# Antibody Fv design against a YCII-related domain-containing protein

Target, a YCII-related domain-containing protein: MTTQASAAPSFHVLQYKYVPDILEKRTPFREAHLSKAGEKAAQGRIVLGGALAEPVDSALFVWKNSTTEEIEEFVKADPYILNGLVTDWSIRPYMVMIGQ

Starting Fv, numbered sequentially along each chain: VH: EVQLVESGGGLVQPGGSLRLSCAASGFTFSLYYMSWVRQAPGKGLEWVSVIQTGGATYYADSVKGRFTISRHNSKNTLYLQMNSLRAEDTAVYYCARSDIDDPVWGQGTTVTVSS VL: DIVMTQSPSFLSASVGDRVTITCRASQGISTELAWYQQKPGKAPKLLIYAAKYLDSGVPSRFSGSGSGTEFTLTISSLQPEDFATYYCQQFSVSGILTFGQGTKLEIK

A model of the two together, with the target as the first chain:
């Protein structure tokens, strides 16, 4: 009888593109958005997350061991998405070569 | 209501130490960068230090090696340990939530370094 | 290091005047700039964030503009309560804050 190791960790990148006035518009939703992302970080699902700056116009979240469906559930529940602050988003598999 | 309240200022001799505290309320403290900013009498605003959400710290050259910023997230408290104080460190010290679109400031605590 | 330079350092004007204060960055900072008003003995009060957005409760006579290296704060019709010192402030992605040296505005 043999026991096999579990599959290697998988990664996905979730990207948001923001509305042009994101810094004004996000204020009432920011705490809830950060808290939801923080919960996923505490679970080890988001390993790096933040907004791109100069200017602030997009966000990038690196997900670990999470299916596209699980990431889509986060997206669908995100206050930023629900309130129209994100003009485009995508989820793509990520081949991590360095920094694991 | 978001509030920041500084404490721990006072009179101290050159070479002495003080620890400033900043009590935060009305927001999830651990999710924000926090800074100290000071203002010497009759002078402009001078950034002192920042601590990021992940714990990384940065310092102005004028205080590097003498001051230490820290945070206790479960107590919603920011700290500034000031060692080897000099006359030029005399200032009002403000606690600030460092945020591009929603910065928040305390009312300040006064540090006087004088023999 | 980024240096923020305000001009003028001192300004005297009459009630009702249009007043403009400029802030110049030593290198490009996009729109990540704030303007503060400070009265004697008080903490700085945010007026403008992200170069152009008014903070809540700030009178509409205040406006901000600019991007890159040059920014302006304008008071369209100066009021007696507007005499104060004004600071611009840049926010770096590391959380380092850089302030201009201040502009003291006096009412004639």
């Amino acid at each position: 009888m043999t026991t096999q190791a579990s599959a290697a960790p998988s990664f996905h990148v979730l990207q948001y593109k923001y509305v042009p006035d994101i810094l004004e518009k996000r204020t009432p939703f920011r705490e809830a958005h950060l808290s939801k992302a923080g919960e996923k970080a505490a679970q080890g699902r988001i390993v790096l997350g933040g907004a791109l700056a100069e200017p602030v116009d997009s966000a990038l979240f690196v997900w670990k061991n999470s299916t596209t469906e699980e990431i889509e559930e986060f997206v669908k529940a995100d206050p930023y998405i629900l309130n129209g602050l994100v003009t485009d988003w995508s989820i793509r598999p990520y081949m991590v070569m360095i920094g694991q | 209501e978001v509030q920041l309240v500084e404490s721990g200022g006072g009179l101290v001799q050159p070479g002495g130490s003080l620890r400033l505290s900043c009590a935060a309320s009305g927001f999830t403290f651990s999710l924000y960068y926090m800074s100290w900013v000071r203002q010497a009498p009759g002078k402009g605003l001078e950034w002192v230090s920042v601590i990021q959400t992940g714990g990384a710290t940065y310092y102005a050259d004028s205080v590097k090696g003498r001051f230490t910023i820290s945070r206790h997230n479960s107590k919603n408290t920011l700290y500034l340990q000031m060692n080897s104080l000099r006359a030029e460190d005399t200032a009002v010290y403000y606690c600030a939530r460092s945020d591009i679109d929603d910065p928040v400031w305390g009312q300040g605590t006064t540090v006087t370094v004088s023999s | 290091d980024i240096v923020m330079t305000q001009s003028p350092s001192f300004l005297s004007a009459s009630v009702g005047d249009r007043v403009t204060i400029t802030c110049r960055a030593s290198q490009g900072i996009s729109t990540e700039l704030a303007w503060y008003q400070q009265k004697p003995g008080k903490a700085p009060k945010l007026l403008i964030y992200a170069a152009k957005y008014l903070d809540s409760g700030v009178p509409s006579r205040f406006s901000g503009s600019g991007s890159g290296t040059e920014f302006t704060l304008t008071i369209s019709s100066l009021q007696p309560e507007d005499f104060a010192t004004y600071y611009c402030q840049q926010f770096s992605v590391s959380g380092i804050l850089t302030f201009g040296q201040g502009t003291k505005l006096e009412i004639k």

All structures and binding outcomes here were computed, and none was measured in an assay.

## The light chain at target Glu24 and Glu54

The first design changed light tyrosine 49, a framework residue resting on target Glu24, to arginine. In the prediction, this variant seemed to bind less strongly than the starting design, which remained the reference. The arginine hydrogen-bonded to target Thr27 and the Leu23 backbone, but these bonds apparently did not repay the lost ring packing.

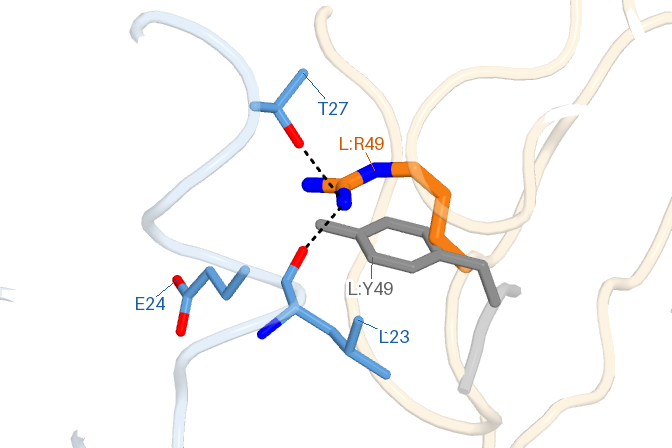
Light tyrosine 49 (gray) to arginine (orange), with target Leu23, Glu24 and Thr27 in blue. Throughout, dashed lines are the polar contacts of just the one model drawn; the description keeps to bonds found in a majority of the models.

The next design combined light serine 30 to phenylalanine, glutamate 32 to tyrosine and tyrosine 49 to phenylalanine. The first two old residues lay against target Glu54, and the third against Glu24. The modelled complex appeared more stable, and this design became the reference. Those contacts persisted, and light Tyr32 added packing and a backbone hydrogen bond at target Val56. Removing an acid beside Glu54 plausibly helped, though that edit was not tested alone.

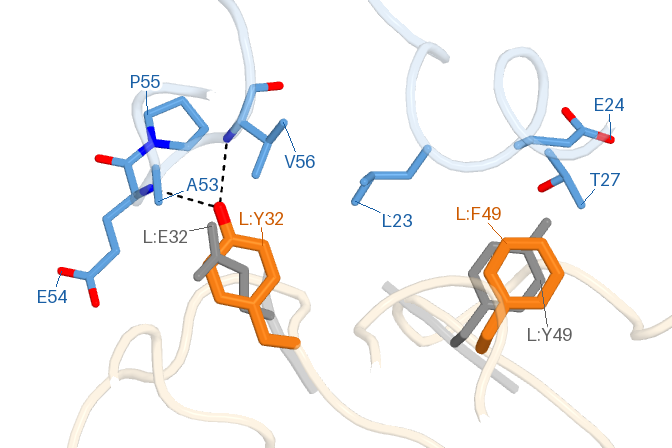
Light glutamate 32 to tyrosine and tyrosine 49 to phenylalanine, with target Glu24, Glu54 and Val56.

## The heavy chain along the target helix

Heavy leucine 31 to arginine was paired with heavy aspartate 99 to methionine. The leucine had touched target Leu34, and the aspartate had formed a salt bridge with target Arg30. With these edits in place, the binder was predicted to underperform the reference badly. It could not be placed reliably, perhaps because a hydrophobic contact and a charge pair were disturbed together.

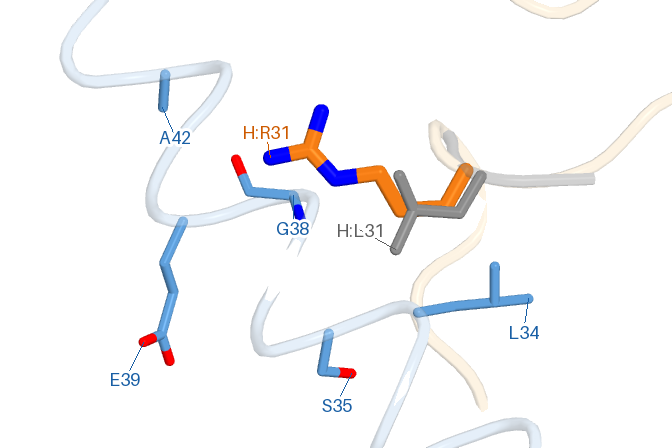
Heavy leucine 31 to arginine, laid onto the earlier design's pose, near target Leu34, Ser35 and Gly38.

Heavy threonine 28 to tyrosine replaced a residue that hydrogen-bonded to target Glu31 through both backbone and side chain. Modelling suggested that the binder gained affinity, and the edit joined the reference. The tyrosine kept the backbone bond, lay across target Ser35 and Gly38, and hydrogen-bonded to the Gly38 backbone. Glycine leaves the surface of a helix exposed, which probably suited a long, flat side chain.

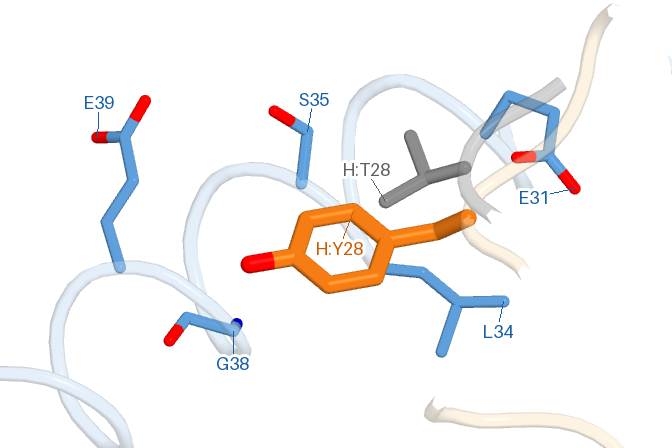
Heavy threonine 28 to tyrosine, with target Glu31, Ser35 and Gly38.

Heavy leucine 31 to phenylalanine, heavy aspartate 99 to alanine and light phenylalanine 49 to tyrosine altered the partners of target Leu34, Arg30 and Glu24, respectively. The edits were predicted to make a looser binder than the reference. Heavy Phe31 reached target Leu34 and Gly38, while heavy Tyr28 stopped packing against Gly38. Light Tyr49 still met Glu24, but heavy Ala99 had no lasting contact, so the missing salt bridge was a likely cost.

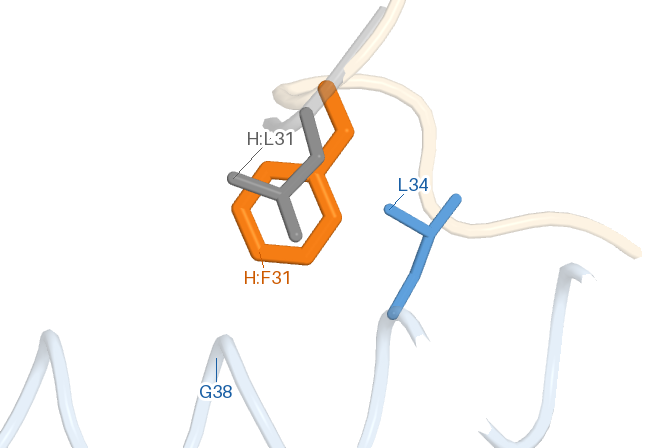
Heavy leucine 31 to phenylalanine, with target Leu34 and Gly38.

## Both chains around target Leu23 and Glu24

Light tyrosine 32 to aspartate came with light phenylalanine 49 to histidine and tyrosine 53 to methionine. The first ring had held target Glu54 and Val56, and the others had leaned on target Glu24. Computed binding came out far weaker than for the reference. No dependable arrangement emerged, but an acid near Glu54 and poorer packing could both have contributed.

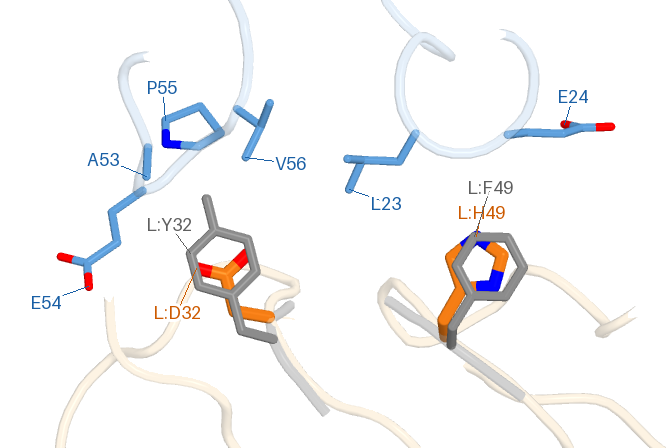
Light tyrosine 32 to aspartate and phenylalanine 49 to histidine, with target Glu24, Glu54 and Val56.

In CDR-H3, heavy isoleucine 100 to leucine accompanied heavy aspartate 102 to asparagine. The isoleucine had touched target Leu23, while the aspartate had no consistent partner. The modelled variant seemed to bind more strongly, and both edits entered the reference. The leucine still touched Leu23 and the asparagine remained unengaged, so their contacts did not explain the gain.

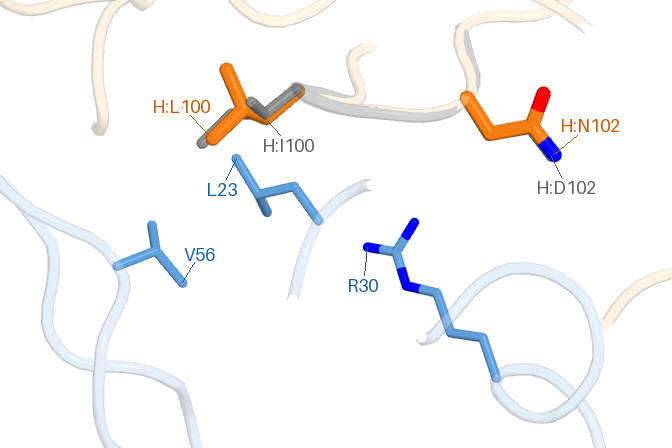
Heavy isoleucine 100 to leucine and aspartate 102 to asparagine, with target Leu23, Arg30 and Val56.

## The target's Glu31 helix and Glu54 loop

Heavy tyrosine 32 to lysine and light phenylalanine 30 to asparagine replaced one ring on target Glu31 and Leu34 and another on target Glu54. Carrying these edits, the predicted complex appeared much less stable than the reference. The lysine formed a salt bridge with Glu31 but left Leu34, and the asparagine only grazed the loop. A new charge pair apparently could not replace the packing of two rings.

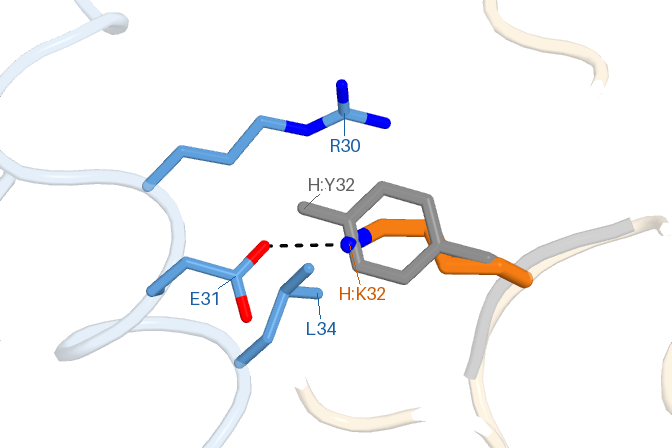
Heavy tyrosine 32 to lysine, with target Arg30, Glu31 and Leu34.

Another design combined heavy tyrosine 28 to tryptophan, heavy leucine 100 to isoleucine and light phenylalanine 30 to tyrosine. The old tyrosine had covered target Leu34, Ser35 and Gly38, the leucine Leu23, and the phenylalanine Glu54. The binder was expected to underperform the reference. Heavy Trp28 no longer touched Leu34, heavy Ile100 kept Leu23, and light Tyr30 added target Pro55 and a bond to the Glu54 backbone. These contacts pointed to no single cause.

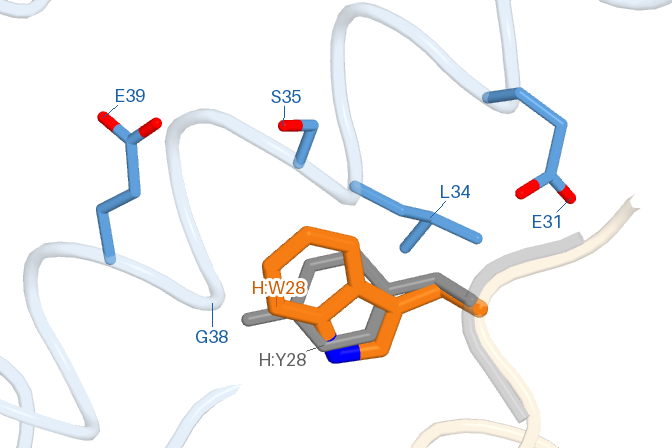
Heavy tyrosine 28 to tryptophan, with target Leu34, Ser35 and Gly38.

Next came heavy phenylalanine 27 to lysine, heavy asparagine 102 to tryptophan and light valine 93 to lysine. The phenylalanine had brushed target Glu31, the valine had brushed Ala53 and Glu54, and the asparagine had no regular contact. Modelling suggested a large loss of affinity. The binding geometry was uncertain, and one possibility is that these residues had supported the antibody's own loops.

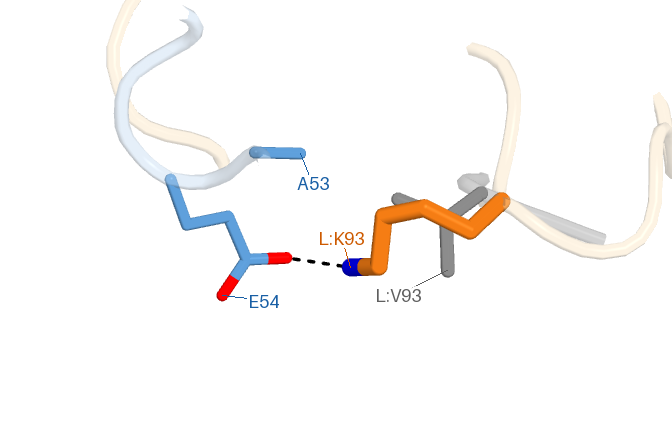
Light valine 93 to lysine, with target Ala53 and Glu54.

## CDR-H3 and the target arginines

Heavy tyrosine 32 to histidine and aspartate 99 to tyrosine changed the ring on target Glu31 and Leu34 and the acid paired with target Arg30. By prediction, they made the binder much looser than the reference. The histidine kept a hydrogen bond to Glu31 and contact with Leu34. The new tyrosine lay against Arg30, which lost its salt bridges to both heavy position 99 and heavy Asp101, probably a substantial penalty.

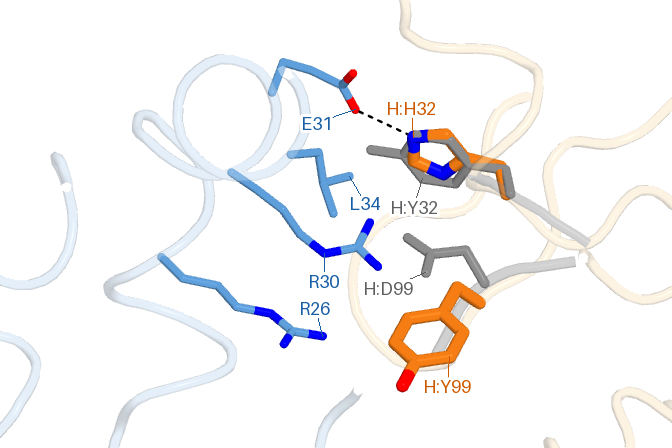
Heavy tyrosine 32 to histidine and aspartate 99 to tyrosine, with target Arg30, Glu31 and Leu34.

Heavy arginine 97 to lysine was tried with heavy aspartate 101 to proline. The arginine had just reached target Glu31, whereas the aspartate had touched target Leu23 and paired with Arg26 and Arg30. Predicted binding came out far weaker than for the reference. No bound structure could be trusted, but proline cannot form salt bridges and may also have bent the loop.

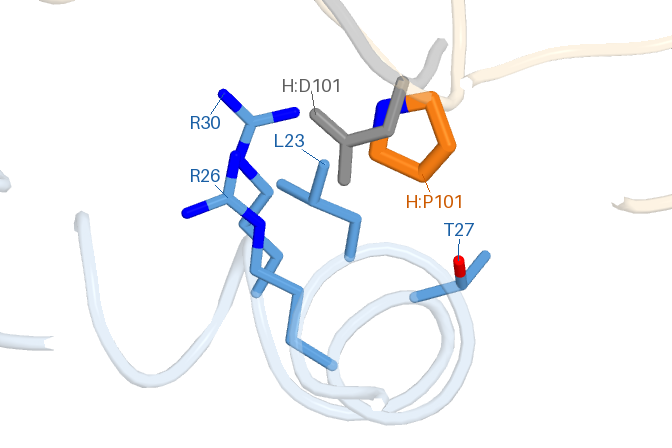
Heavy aspartate 101 to proline, laid onto the earlier design's pose, near target Leu23, Arg26 and Arg30.

## The flanks of CDR-H3

Light phenylalanine 49 to leucine and tyrosine 53 to glutamine replaced two rings on target Glu24, the first also touching Leu23 and the second Asp21. With these edits in place, the modelled binder fell far short of the reference. The leucine made no lasting contact, and the glutamine kept Glu24 but traded Asp21 for a hydrogen bond to target Thr27. This patch seemed to prefer broad aromatic surfaces.

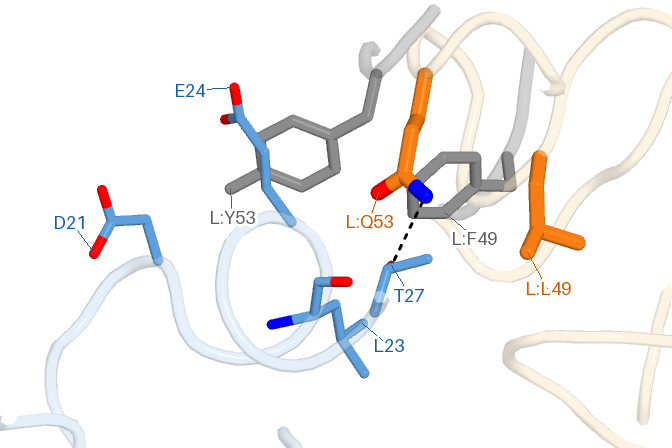
Light phenylalanine 49 to leucine and tyrosine 53 to glutamine, with target Asp21, Leu23, Glu24 and Thr27.

Heavy tyrosine 28 to phenylalanine, heavy tyrosine 32 to asparagine and light valine 93 to asparagine followed. The tyrosines had lined the target helix from Glu31 to Gly38, and the valine had skimmed target Ala53 and Glu54. Modelling suggested that the binder lost much affinity. Heavy Phe28 retained only Ser35 and Gly38, heavy Asn32 disengaged, and light Asn93 stayed peripheral. A poorer hold on Glu31 and Leu34 was the likely reason.

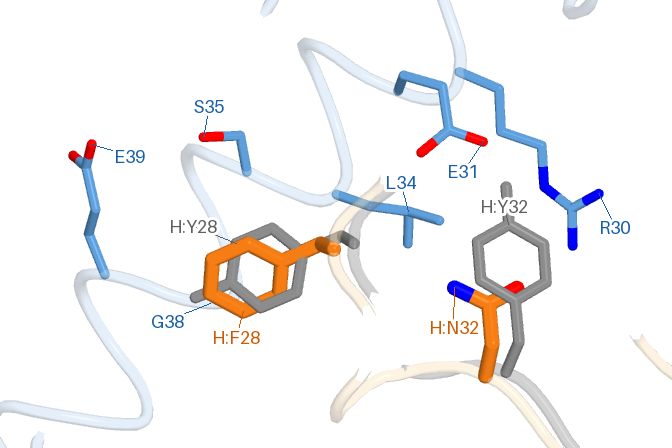
Heavy tyrosine 28 to phenylalanine and tyrosine 32 to asparagine, with target Glu31, Leu34, Ser35 and Gly38.

Heavy leucine 100 to phenylalanine and light phenylalanine 49 to arginine changed two partners of target Leu23, while light phenylalanine 30 to isoleucine changed a partner of target Glu54. Together they were expected to make a far looser binder. Heavy Phe100 and light Ile30 lost steady contact, and light Arg49 only hydrogen-bonded to the Leu23 backbone. Hydrophobicity without the matching shape was apparently not enough.

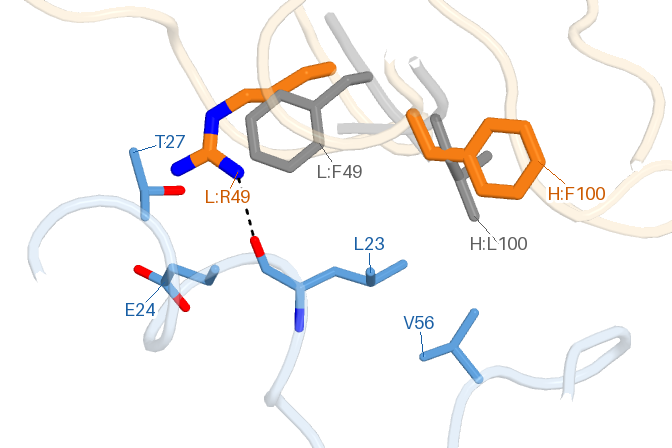
Light phenylalanine 49 to arginine and heavy leucine 100 to phenylalanine, with target Leu23, Glu24 and Val56.

Heavy tyrosine 28 to threonine was combined with light tyrosine 53 to histidine. The former ring had covered target Leu34, Ser35 and Gly38, and the latter Asp21 and Glu24. Computed binding came out much weaker than for the reference. The threonine held only target Glu31 and the histidine only Glu24, suggesting that the smaller side chains covered too little surface.

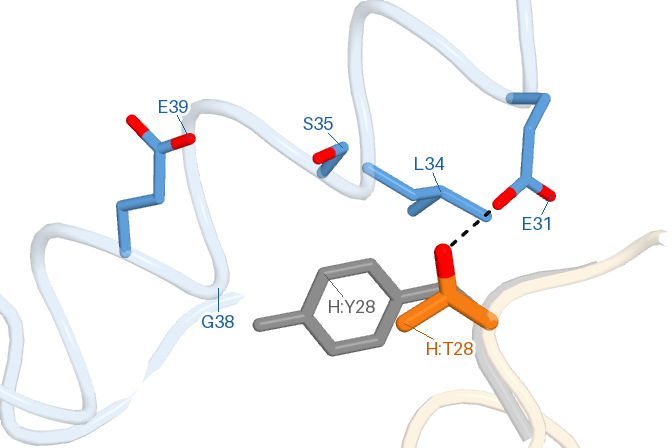
Heavy tyrosine 28 to threonine, with target Glu31, Leu34, Ser35 and Gly38.

Heavy tyrosine 28 to isoleucine then changed only the ring on target Leu34, Ser35 and Gly38. In the prediction, the variant seemed to bind far less strongly than the reference. The isoleucine kept its backbone bond to target Glu31 but packed against Ser35 alone, supporting the idea that reach along the helix mattered.

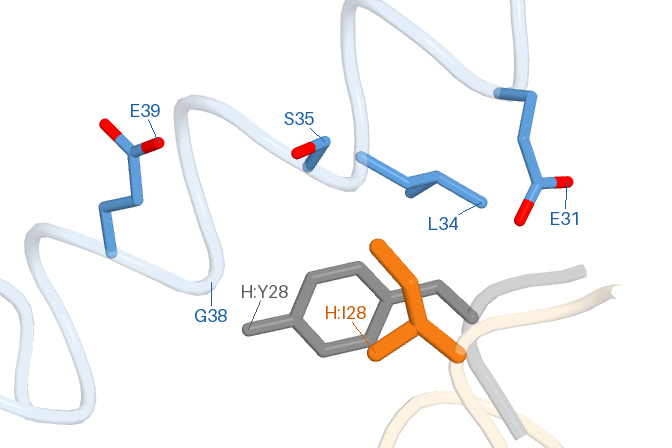
Heavy tyrosine 28 to isoleucine, with target Glu31, Leu34, Ser35 and Gly38.

Light phenylalanine 49 to tyrosine added a hydroxyl to the ring on target Leu23 and Glu24. The modelled complex appeared about as stable as the reference, which was kept. The tyrosine still rested on Glu24, so either ring seemed adequate.

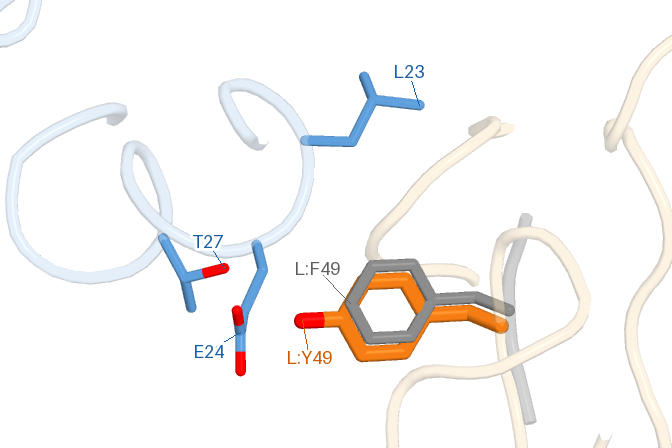
Light phenylalanine 49 to tyrosine, with target Leu23, Glu24 and Thr27.

## The whole interface

The best design carried heavy Tyr28, Leu100 and Asn102 with light Phe30, Tyr32 and Phe49, and was predicted to bind far better than the start.

Its sequence: VH: EVQLVESGGGLVQPGGSLRLSCAASGFYFSLYYMSWVRQAPGKGLEWVSVIQTGGATYYADSVKGRFTISRHNSKNTLYLQMNSLRAEDTAVYYCARSDLDNPVWGQGTTVTVSS VL: DIVMTQSPSFLSASVGDRVTITCRASQGIFTYLAWYQQKPGKAPKLLIFAAKYLDSGVPSRFSGSGSGTEFTLTISSLQPEDFATYYCQQFSVSGILTFGQGTKLEIK

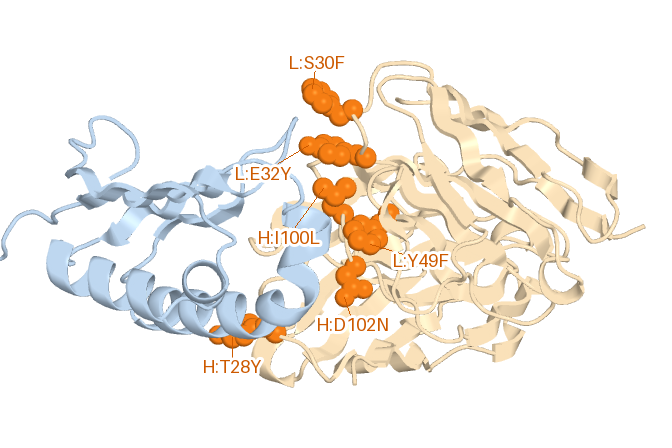
The final complex, with the target pale blue, the binder pale orange and side chains that differ from the start as orange spheres.

The predictions favored an acidic centre with aromatic flanks. Heavy Asp99 paired with target Arg30 and heavy Asp101 with Arg26 and Arg30, while an aliphatic residue, heavy Leu100, met target Leu23. Along the target helix from Glu31 to Gly38, they favored tyrosines at heavy 28 and 32 with leucine at heavy 31. On the light chain, they favored phenylalanine or tyrosine at 49 and tyrosine at 53 over target Glu24, and Phe30 and Tyr32 against the target's Glu54 loop.

They disfavored removing the heavy 99 or 101 acids, placing an acid at light 32, and exchanging interface rings for smaller or positively charged side chains, even beside a target glutamate. Single edits supported these preferences at heavy 28 and light 49, and the rest were inferred from combined edits.